The target is the formylmethanofuran dehydrogenase subunit E domain-containing protein from Sutterellaceae.

Target sequence: MTNAEEIRVTENGGKTITVITLNDCETYHGLKRCGGLALCFRMMKYALDRLVPEGEVAQRKLITLKTAFPGPGITDSAELIGRCVTRNRFMALPSEDICAPECIFGKLYFEIGYGNKVMKLTAVDGIVSPDFLAAGRKFYTGTANEKETETWIDFKGRLYDAVLSSNIENLFKIEY

Starting nanobody, numbered sequentially: EVQLVESGGGLVQAGGSLRLSCVASGIKSEMIVMAWYRQPPGNERDWVATIISRYILYADSVKGRFTVSRDNAKNTLYLQMNSLEPEDTATYYCWDPVLRIWGQGTLVTVSS

Co-folded model of the target and the binder:
Amino acid sequence: MTNAEEIRVTENGGKTITVITLNDCETYHGLKRCGGLALCFRMMKYALDRLVPEGEVAQRKLITLKTAFPGPGITDSAELIGRCVTRNRFMALPSEDICAPECIFGKLYFEIGYGNKVMKLTAVDGIVSPDFLAAGRKFYTGTANEKETETWIDFKGRLYDAVLSSNIENLFKIEY
Amino acid sequence: EVQLVESGGGLVQAGGSLRLSCVASGIKSEMIVMAWYRQPPGNERDWVATIISRYILYADSVKGRFTVSRDNAKNTLYLQMNSLEPEDTATYYCWDPVLRIWGQGTLVTVSS
């Protein structure tokens, strides 16, 4: 996958089409090369390609996201693509009962909806390493020194690159 | 070494208001992601709200009645609860998903 991939949405029955790229999500978020941005964009693209009827542009108001992993990159990407947060189509799920791999902001489990259709995506085991988690925890608790912060930035970038280079079906168990 | 301590619970009549606080000790970073949960007597913990970066998400049962805010300078997360109902009776917990730690809880009892 390249940064040239697009998600096309409409709010007025196709009269106006908004085109969204991963770069747009990065600009909205204010940071480049964040794994959560890439993950959300790619999951959304994958899901909408399969849930939106052939020949139609995704109706923005029908896009929903429920997740046990409401990280900053996830929420900003979902907001830009579907206005999911500001239009009340985003839900943070309680993570305690979710069977999915742990990561920094919860469990890597996602439900992408389009109207009454839902695709469930559960990350495969090992999608992030214990070293990734340790580095992220140091960063987000404010205990990372300068070198450890550089390590975390490197881990985020590597996850970003891995997400862009992988088939979504290799990263997630898909149910719909 | 990092601990979350909730306070502000108590007994209140239906229709009343309370403000809960969750103070994080030993943290100097911003509270980028934090959550409120509640456990009604004899029941499982239920998600109430999550604050993440610039966004706040609420469970349907509390939308329009509860408001989350934070003060990063004080390492404090707040839950303002208005229009309280007897069904809001629960022990309220704050949750740090990064550290995977719970606070000790603060009891809210709403009488009819």

All structures and binding changes here are computed predictions, not measurements.

## Candidate 1: E30Y

The binder's Glu30, in CDR1, only grazes target Tyr140. Following E30Y, the complex is predicted to be far less stable. The variant has no reliable pose, so its contacts cannot explain the loss. The starting sequence remains the working design.

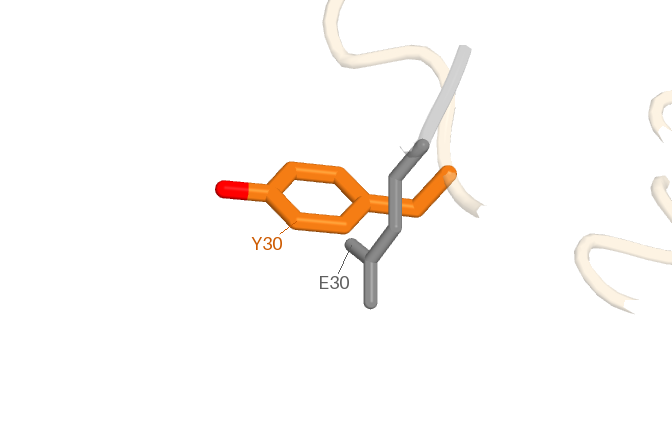
E30Y, with no target residue near enough to draw; close-ups show the old side chain in gray, the new in orange and target residues in blue. The close-ups each come from a single predicted structure, whose polar contacts are dashed; the discussion ignores those that don't recur across predictions.

## Candidate 2: P97Y

In CDR3, Pro97 rests against target Phe105. Predicted binding by the P97Y variant surpasses that of the working design. Tyrosine keeps that contact, reaches target Pro70, Leu93 and Pro94, and hydrogen-bonds to the Leu93 backbone. Its ring probably fills a hydrophobic patch that proline cannot span. An unfavorable pairing of binder Glu44 with target Asp97 also disappears. P97Y is carried forward.

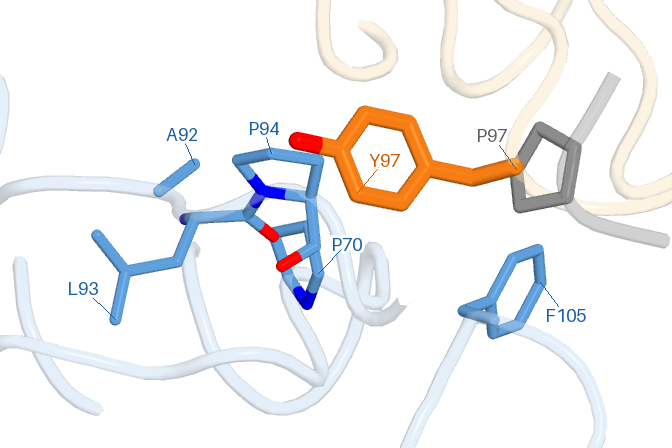
P97Y with target Pro70, Ala92, Leu93, Pro94 and Phe105.

## Candidate 3: L57I

Leu57, in CDR2, lies against target Val85 and Phe90. If the binder takes on L57I, its engagement with the target will likely be preserved. Isoleucine keeps Phe90 and trades Val85 for Ala92, although binder Tyr97 loses touch with target Leu93. A similarly sized hydrophobic group seems to serve equally well. Leucine stays.

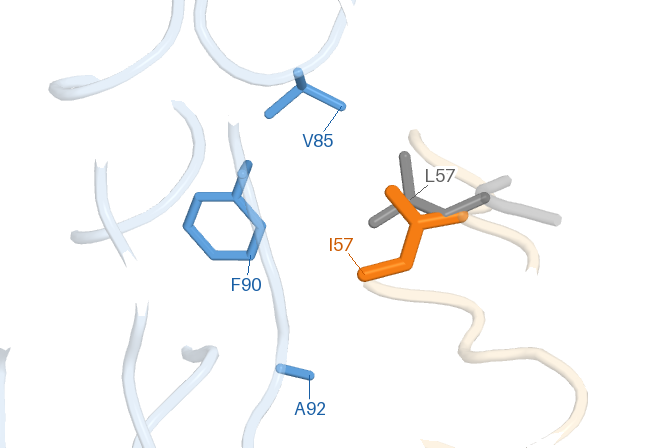
L57I with target Val85, Phe90 and Ala92.

## Candidate 4: I52Q

The CDR2 residue Ile52 contacts target Pro70, Thr75 and Phe90. I52Q appears to impair predicted binding. Glutamine hydrogen-bonds to Thr75 but gives up Pro70 and Phe90, and binder Tyr97 loses its bond to the target backbone. The new polar contact apparently does not repay these losses, and the substitution is dropped.

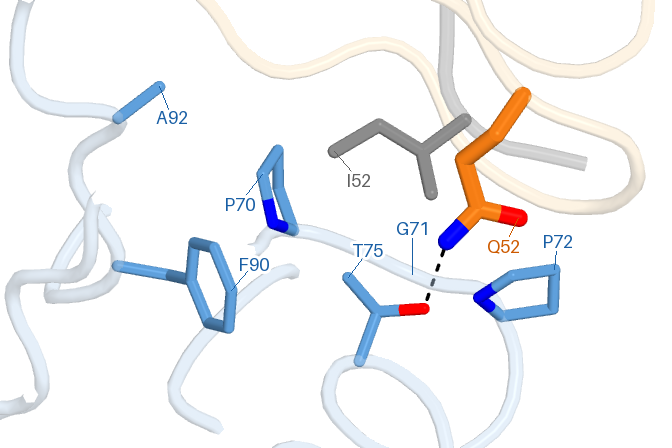
I52Q with target Pro70, Gly71, Pro72, Thr75, Phe90 and Ala92.

## Candidate 5: K28R

Lys28, in CDR1, brushes target Thr141 and Gly142. The K28R variant is predicted to bind worse. Arginine only skims Thr141, while packing is lost between binder Ile27 and Thr141, and between binder Tyr97 and target Pro94. The charge is unchanged, so the bulkier guanidinium group may be nudging the binder out of position. Lysine is retained.

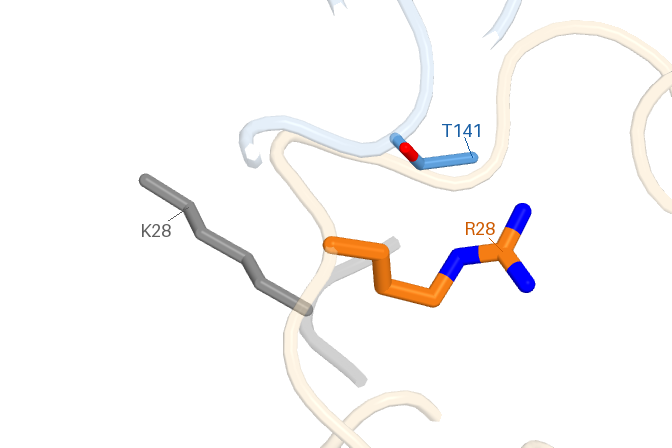
K28R with target Thr141.

## Candidate 6: K28Q

The same lysine, lightly touching target Thr141 and Gly142, now becomes glutamine. Following K28Q, the modelled complex is about equally stable. Glutamine makes only glancing contact with Thr141, and the rest of the interface holds. A positive charge seems unnecessary here. The working design is unchanged.

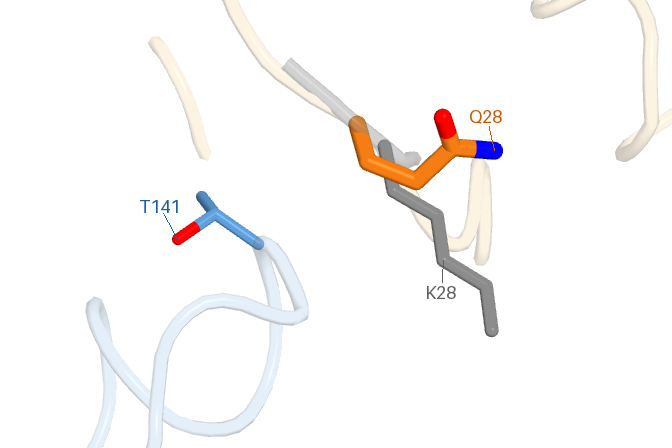
K28Q with target Thr141.

## Candidate 7: Y97L

The binder's Tyr97 contacts target Pro70, Leu93, Pro94 and Phe105, with a hydrogen bond to the Leu93 backbone. Predicted binding by the Y97L variant trails far behind that of the working design. No dependable pose emerges. Leucine lacks tyrosine's reach, flat ring and hydroxyl, which suggests that hydrophobicity alone is insufficient. Tyrosine stays.

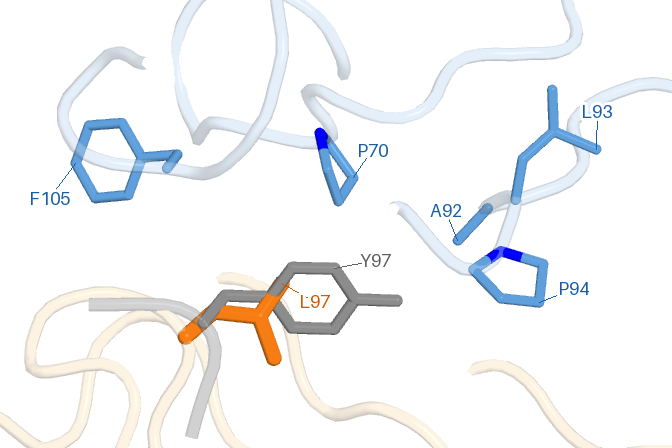
Y97L with target Pro70, Ala92, Leu93, Pro94 and Phe105.

## Candidate 8: I52N

Binder Ile52 sits against target Pro70, Thr75 and Phe90. With I52N, engagement with the target will likely be enhanced. Asparagine hydrogen-bonds to both Thr75 and the Pro70 backbone, and packs against Pro72. Nearby, binder Thr50 gains contact with Pro70. Asparagine is one methylene shorter than glutamine, which probably places its amide where it can also engage the backbone. I52N joins P97Y in the working design.

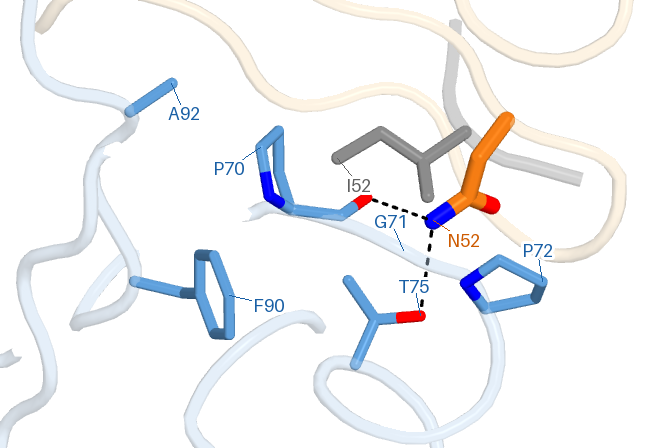
I52N with target Pro70, Gly71, Pro72, Thr75, Phe90 and Ala92.

## Candidate 9: L99P

Leu99, in CDR3, makes marginal contact with target Thr141. L99P appears to weaken binding in the model. Proline finds no consistent partner, and although neighboring Val98 gains contacts, binder Asn52 loses its hold on target Pro70 and Pro72. Proline's restricted backbone may reshape CDR3 and shift how the binder sits. Leucine is kept.

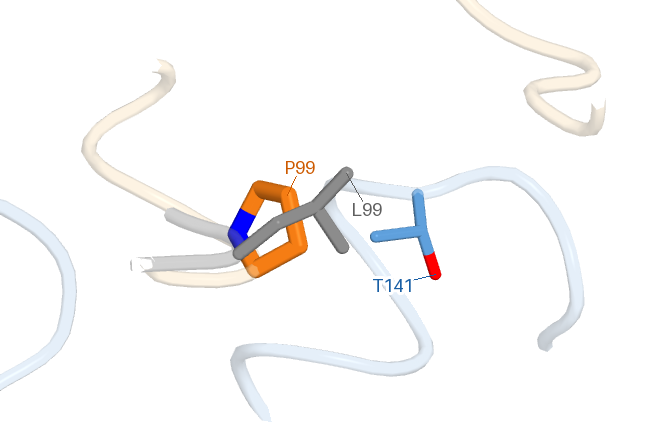
L99P with target Thr141.

## Candidate 10: R54Y

In CDR2, Arg54 forms a salt bridge with target Asp76, hydrogen-bonds to the Tyr28 backbone and lies against Pro72. The R54Y variant is predicted to bind far worse. Tyrosine still contacts Pro72 and Asp76, and it packs against His29 and bonds to that residue's backbone. The salt bridge is gone, however, which is the likeliest cause of the loss. Arginine stays.

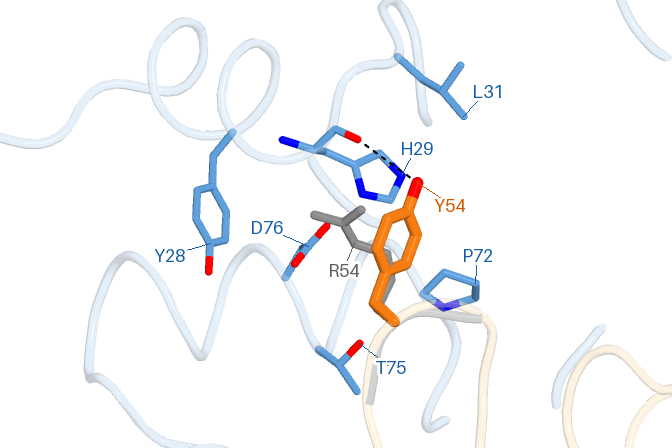
R54Y with target Tyr28, His29, Leu31, Pro72, Thr75 and Asp76.

## Candidate 11: Y55W

The adjacent binder residue, Tyr55, hydrogen-bonds to target Tyr28 and contacts Thr75, Asp76, Glu79 and Val85. Following Y55W, the complex is computed to be more stable. Tryptophan gives up the bond to Tyr28, forms one with Asp76 and extends its packing to Thr86. The indole likely suits this mixed surface by offering both a broad face and an NH donor. Binder Ser29 also gains a bond to the backbone of target Thr141. Y55W is carried forward.

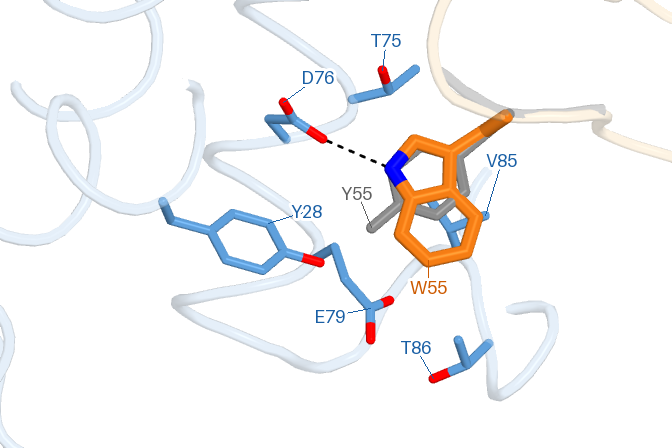
Y55W with target Tyr28, Thr75, Asp76, Glu79, Val85 and Thr86.

## Candidate 12: L57P

In the working design, Leu57 now touches target Thr75, Val85 and Phe90. Predicted binding by the L57P variant resembles that of the working design. Proline loses Thr75 but keeps Val85 and Phe90, so a compact nonpolar side chain seems sufficient. The substitution is not adopted.

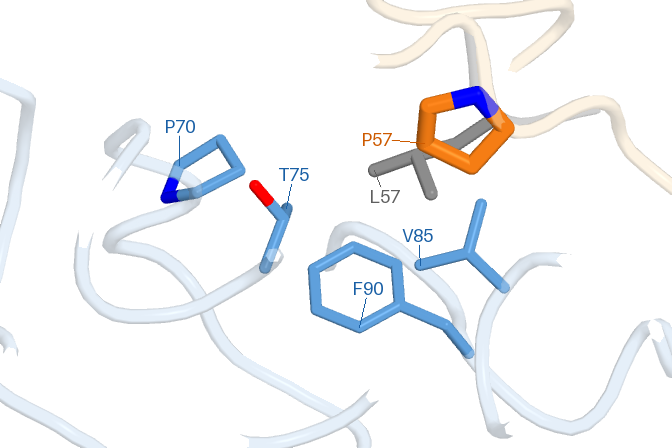
L57P with target Pro70, Thr75, Val85 and Phe90.

## Candidate 13: I56P

Ile56, also in CDR2, has only slight contact with target Val85. If the binder takes on I56P, its engagement with the target will likely be enhanced. Proline makes no closer contact, but binder Asn52 gains a hydrogen bond to the backbone of target Gly71. The benefit may be indirect, with proline holding CDR2 in a favorable shape. I56P enters the working design.

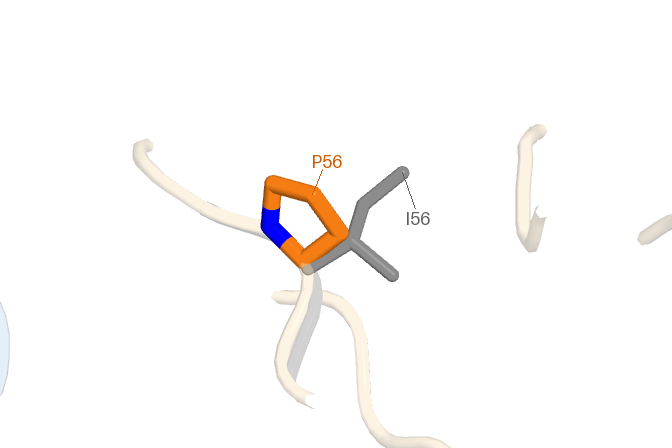
I56P, with no target residue near enough to draw.

## Candidate 14: T50F

Thr50, near the start of CDR2, rests on target Pro70. T50F appears to impair predicted binding severely. Phenylalanine touches both Pro70 and Ala92, but binder Trp47 loses Ala92, binder Ile32 loses target Phe105, and the Asn52 bond to Gly71 breaks. The ring probably crowds an already fitted region, and new CDR1 contacts with target Tyr140 and Thr141 do not compensate. Threonine is retained.

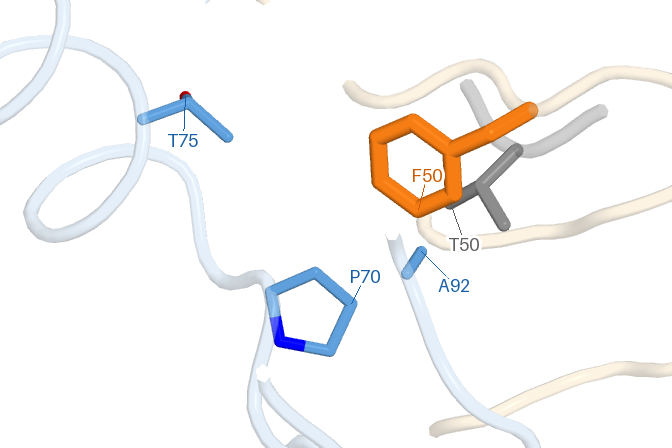
T50F with target Pro70, Thr75 and Ala92.

## Candidate 15: L99F

Binder Leu99 still only grazes target Thr141. The L99F variant is expected to bind about as well as the working design. Phenylalanine packs more fully against Thr141 and nothing else changes. This peripheral position seems to tolerate bulk without rewarding it. Leucine stays.

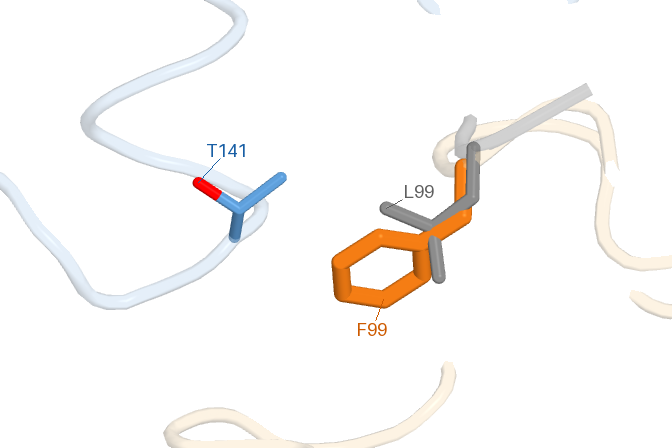
L99F with target Thr141.

## Candidate 16: Y97V

At this stage, binder Tyr97 contacts target Pro70 and Phe105. Following Y97V, the predicted complex is far less stable. Valine keeps Phe105 but cannot reach Pro70. Together with the proline and leucine results, this suggests that the site needs a side chain large enough to span the patch. The working design keeps tyrosine.

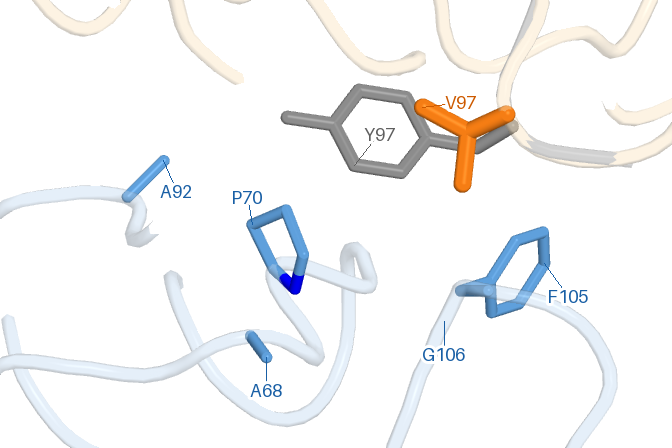
Y97V with target Ala68, Pro70, Ala92, Phe105 and Gly106.

## Candidate 17: L57F

Binder Leu57 lies against target Thr75, Val85 and Phe90. Modelled binding by the L57F variant trails that of the working design. Phenylalanine touches the same residues, but binder Asn52 loses its bond to the Gly71 backbone. Since isoleucine and proline are tolerated, the larger ring may be displacing CDR2. The substitution is dropped.

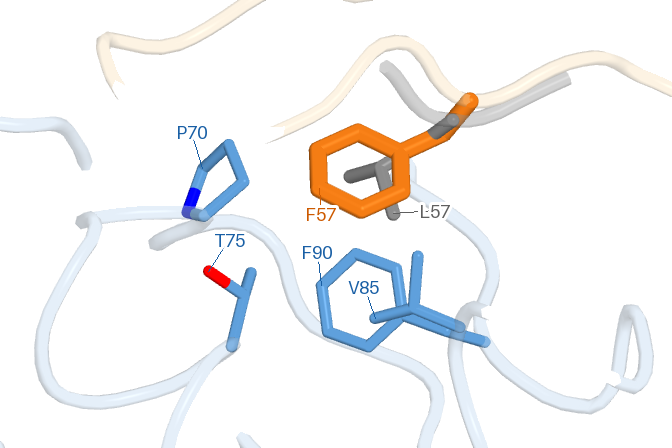
L57F with target Pro70, Thr75, Val85 and Phe90.

## The resulting design

The best design overall carries I52N, Y55W, I56P and P97Y. It is predicted to bind far better than the starting nanobody, with a confidently modelled interface.

Final sequence: EVQLVESGGGLVQAGGSLRLSCVASGIKSEMIVMAWYRQPPGNERDWVATINSRWPLYADSVKGRFTVSRDNAKNTLYLQMNSLEPEDTATYYCWDYVLRIWGQGTLVTVSS

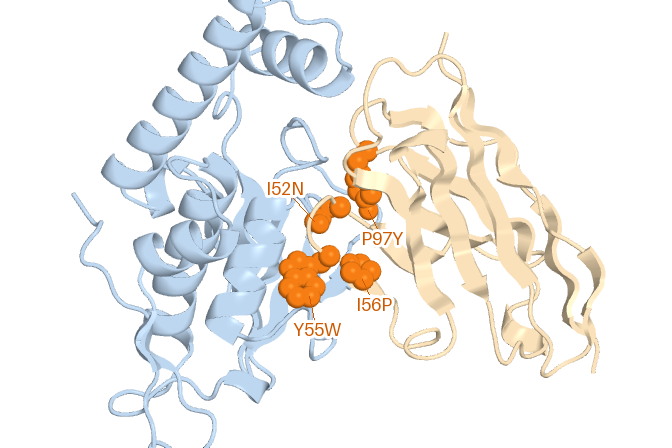
The whole final complex, with the target in pale blue, the binder in pale orange and side chains that differ from the start as orange spheres.

## What this target wants

The predictions favor an interface carried by CDR2 and binder position 97. At 97 they favor tyrosine, whose ring spans target Pro70 and Phe105. At 52 they favor the short amide of asparagine, which bonds to target Thr75 and the backbone of Pro70 and Gly71. Target Asp76 is best met by a salt bridge from Arg54 and a hydrogen bond from Trp55, whose broad ring also covers Thr75, Glu79, Val85 and Thr86. Proline at 56 seems to help through loop shape, and position 57 suits a modest nonpolar side chain against target Val85 and Phe90.

The predictions disfavor smaller aliphatic residues at binder position 97, the longer glutamine at 52, an uncharged tyrosine at 54, and phenylalanine at 50 or 57. Lightly contacting positions also need care: Gln28 and Phe99 are tolerated, but Arg28, Pro99 and especially Tyr30 are expected to weaken binding.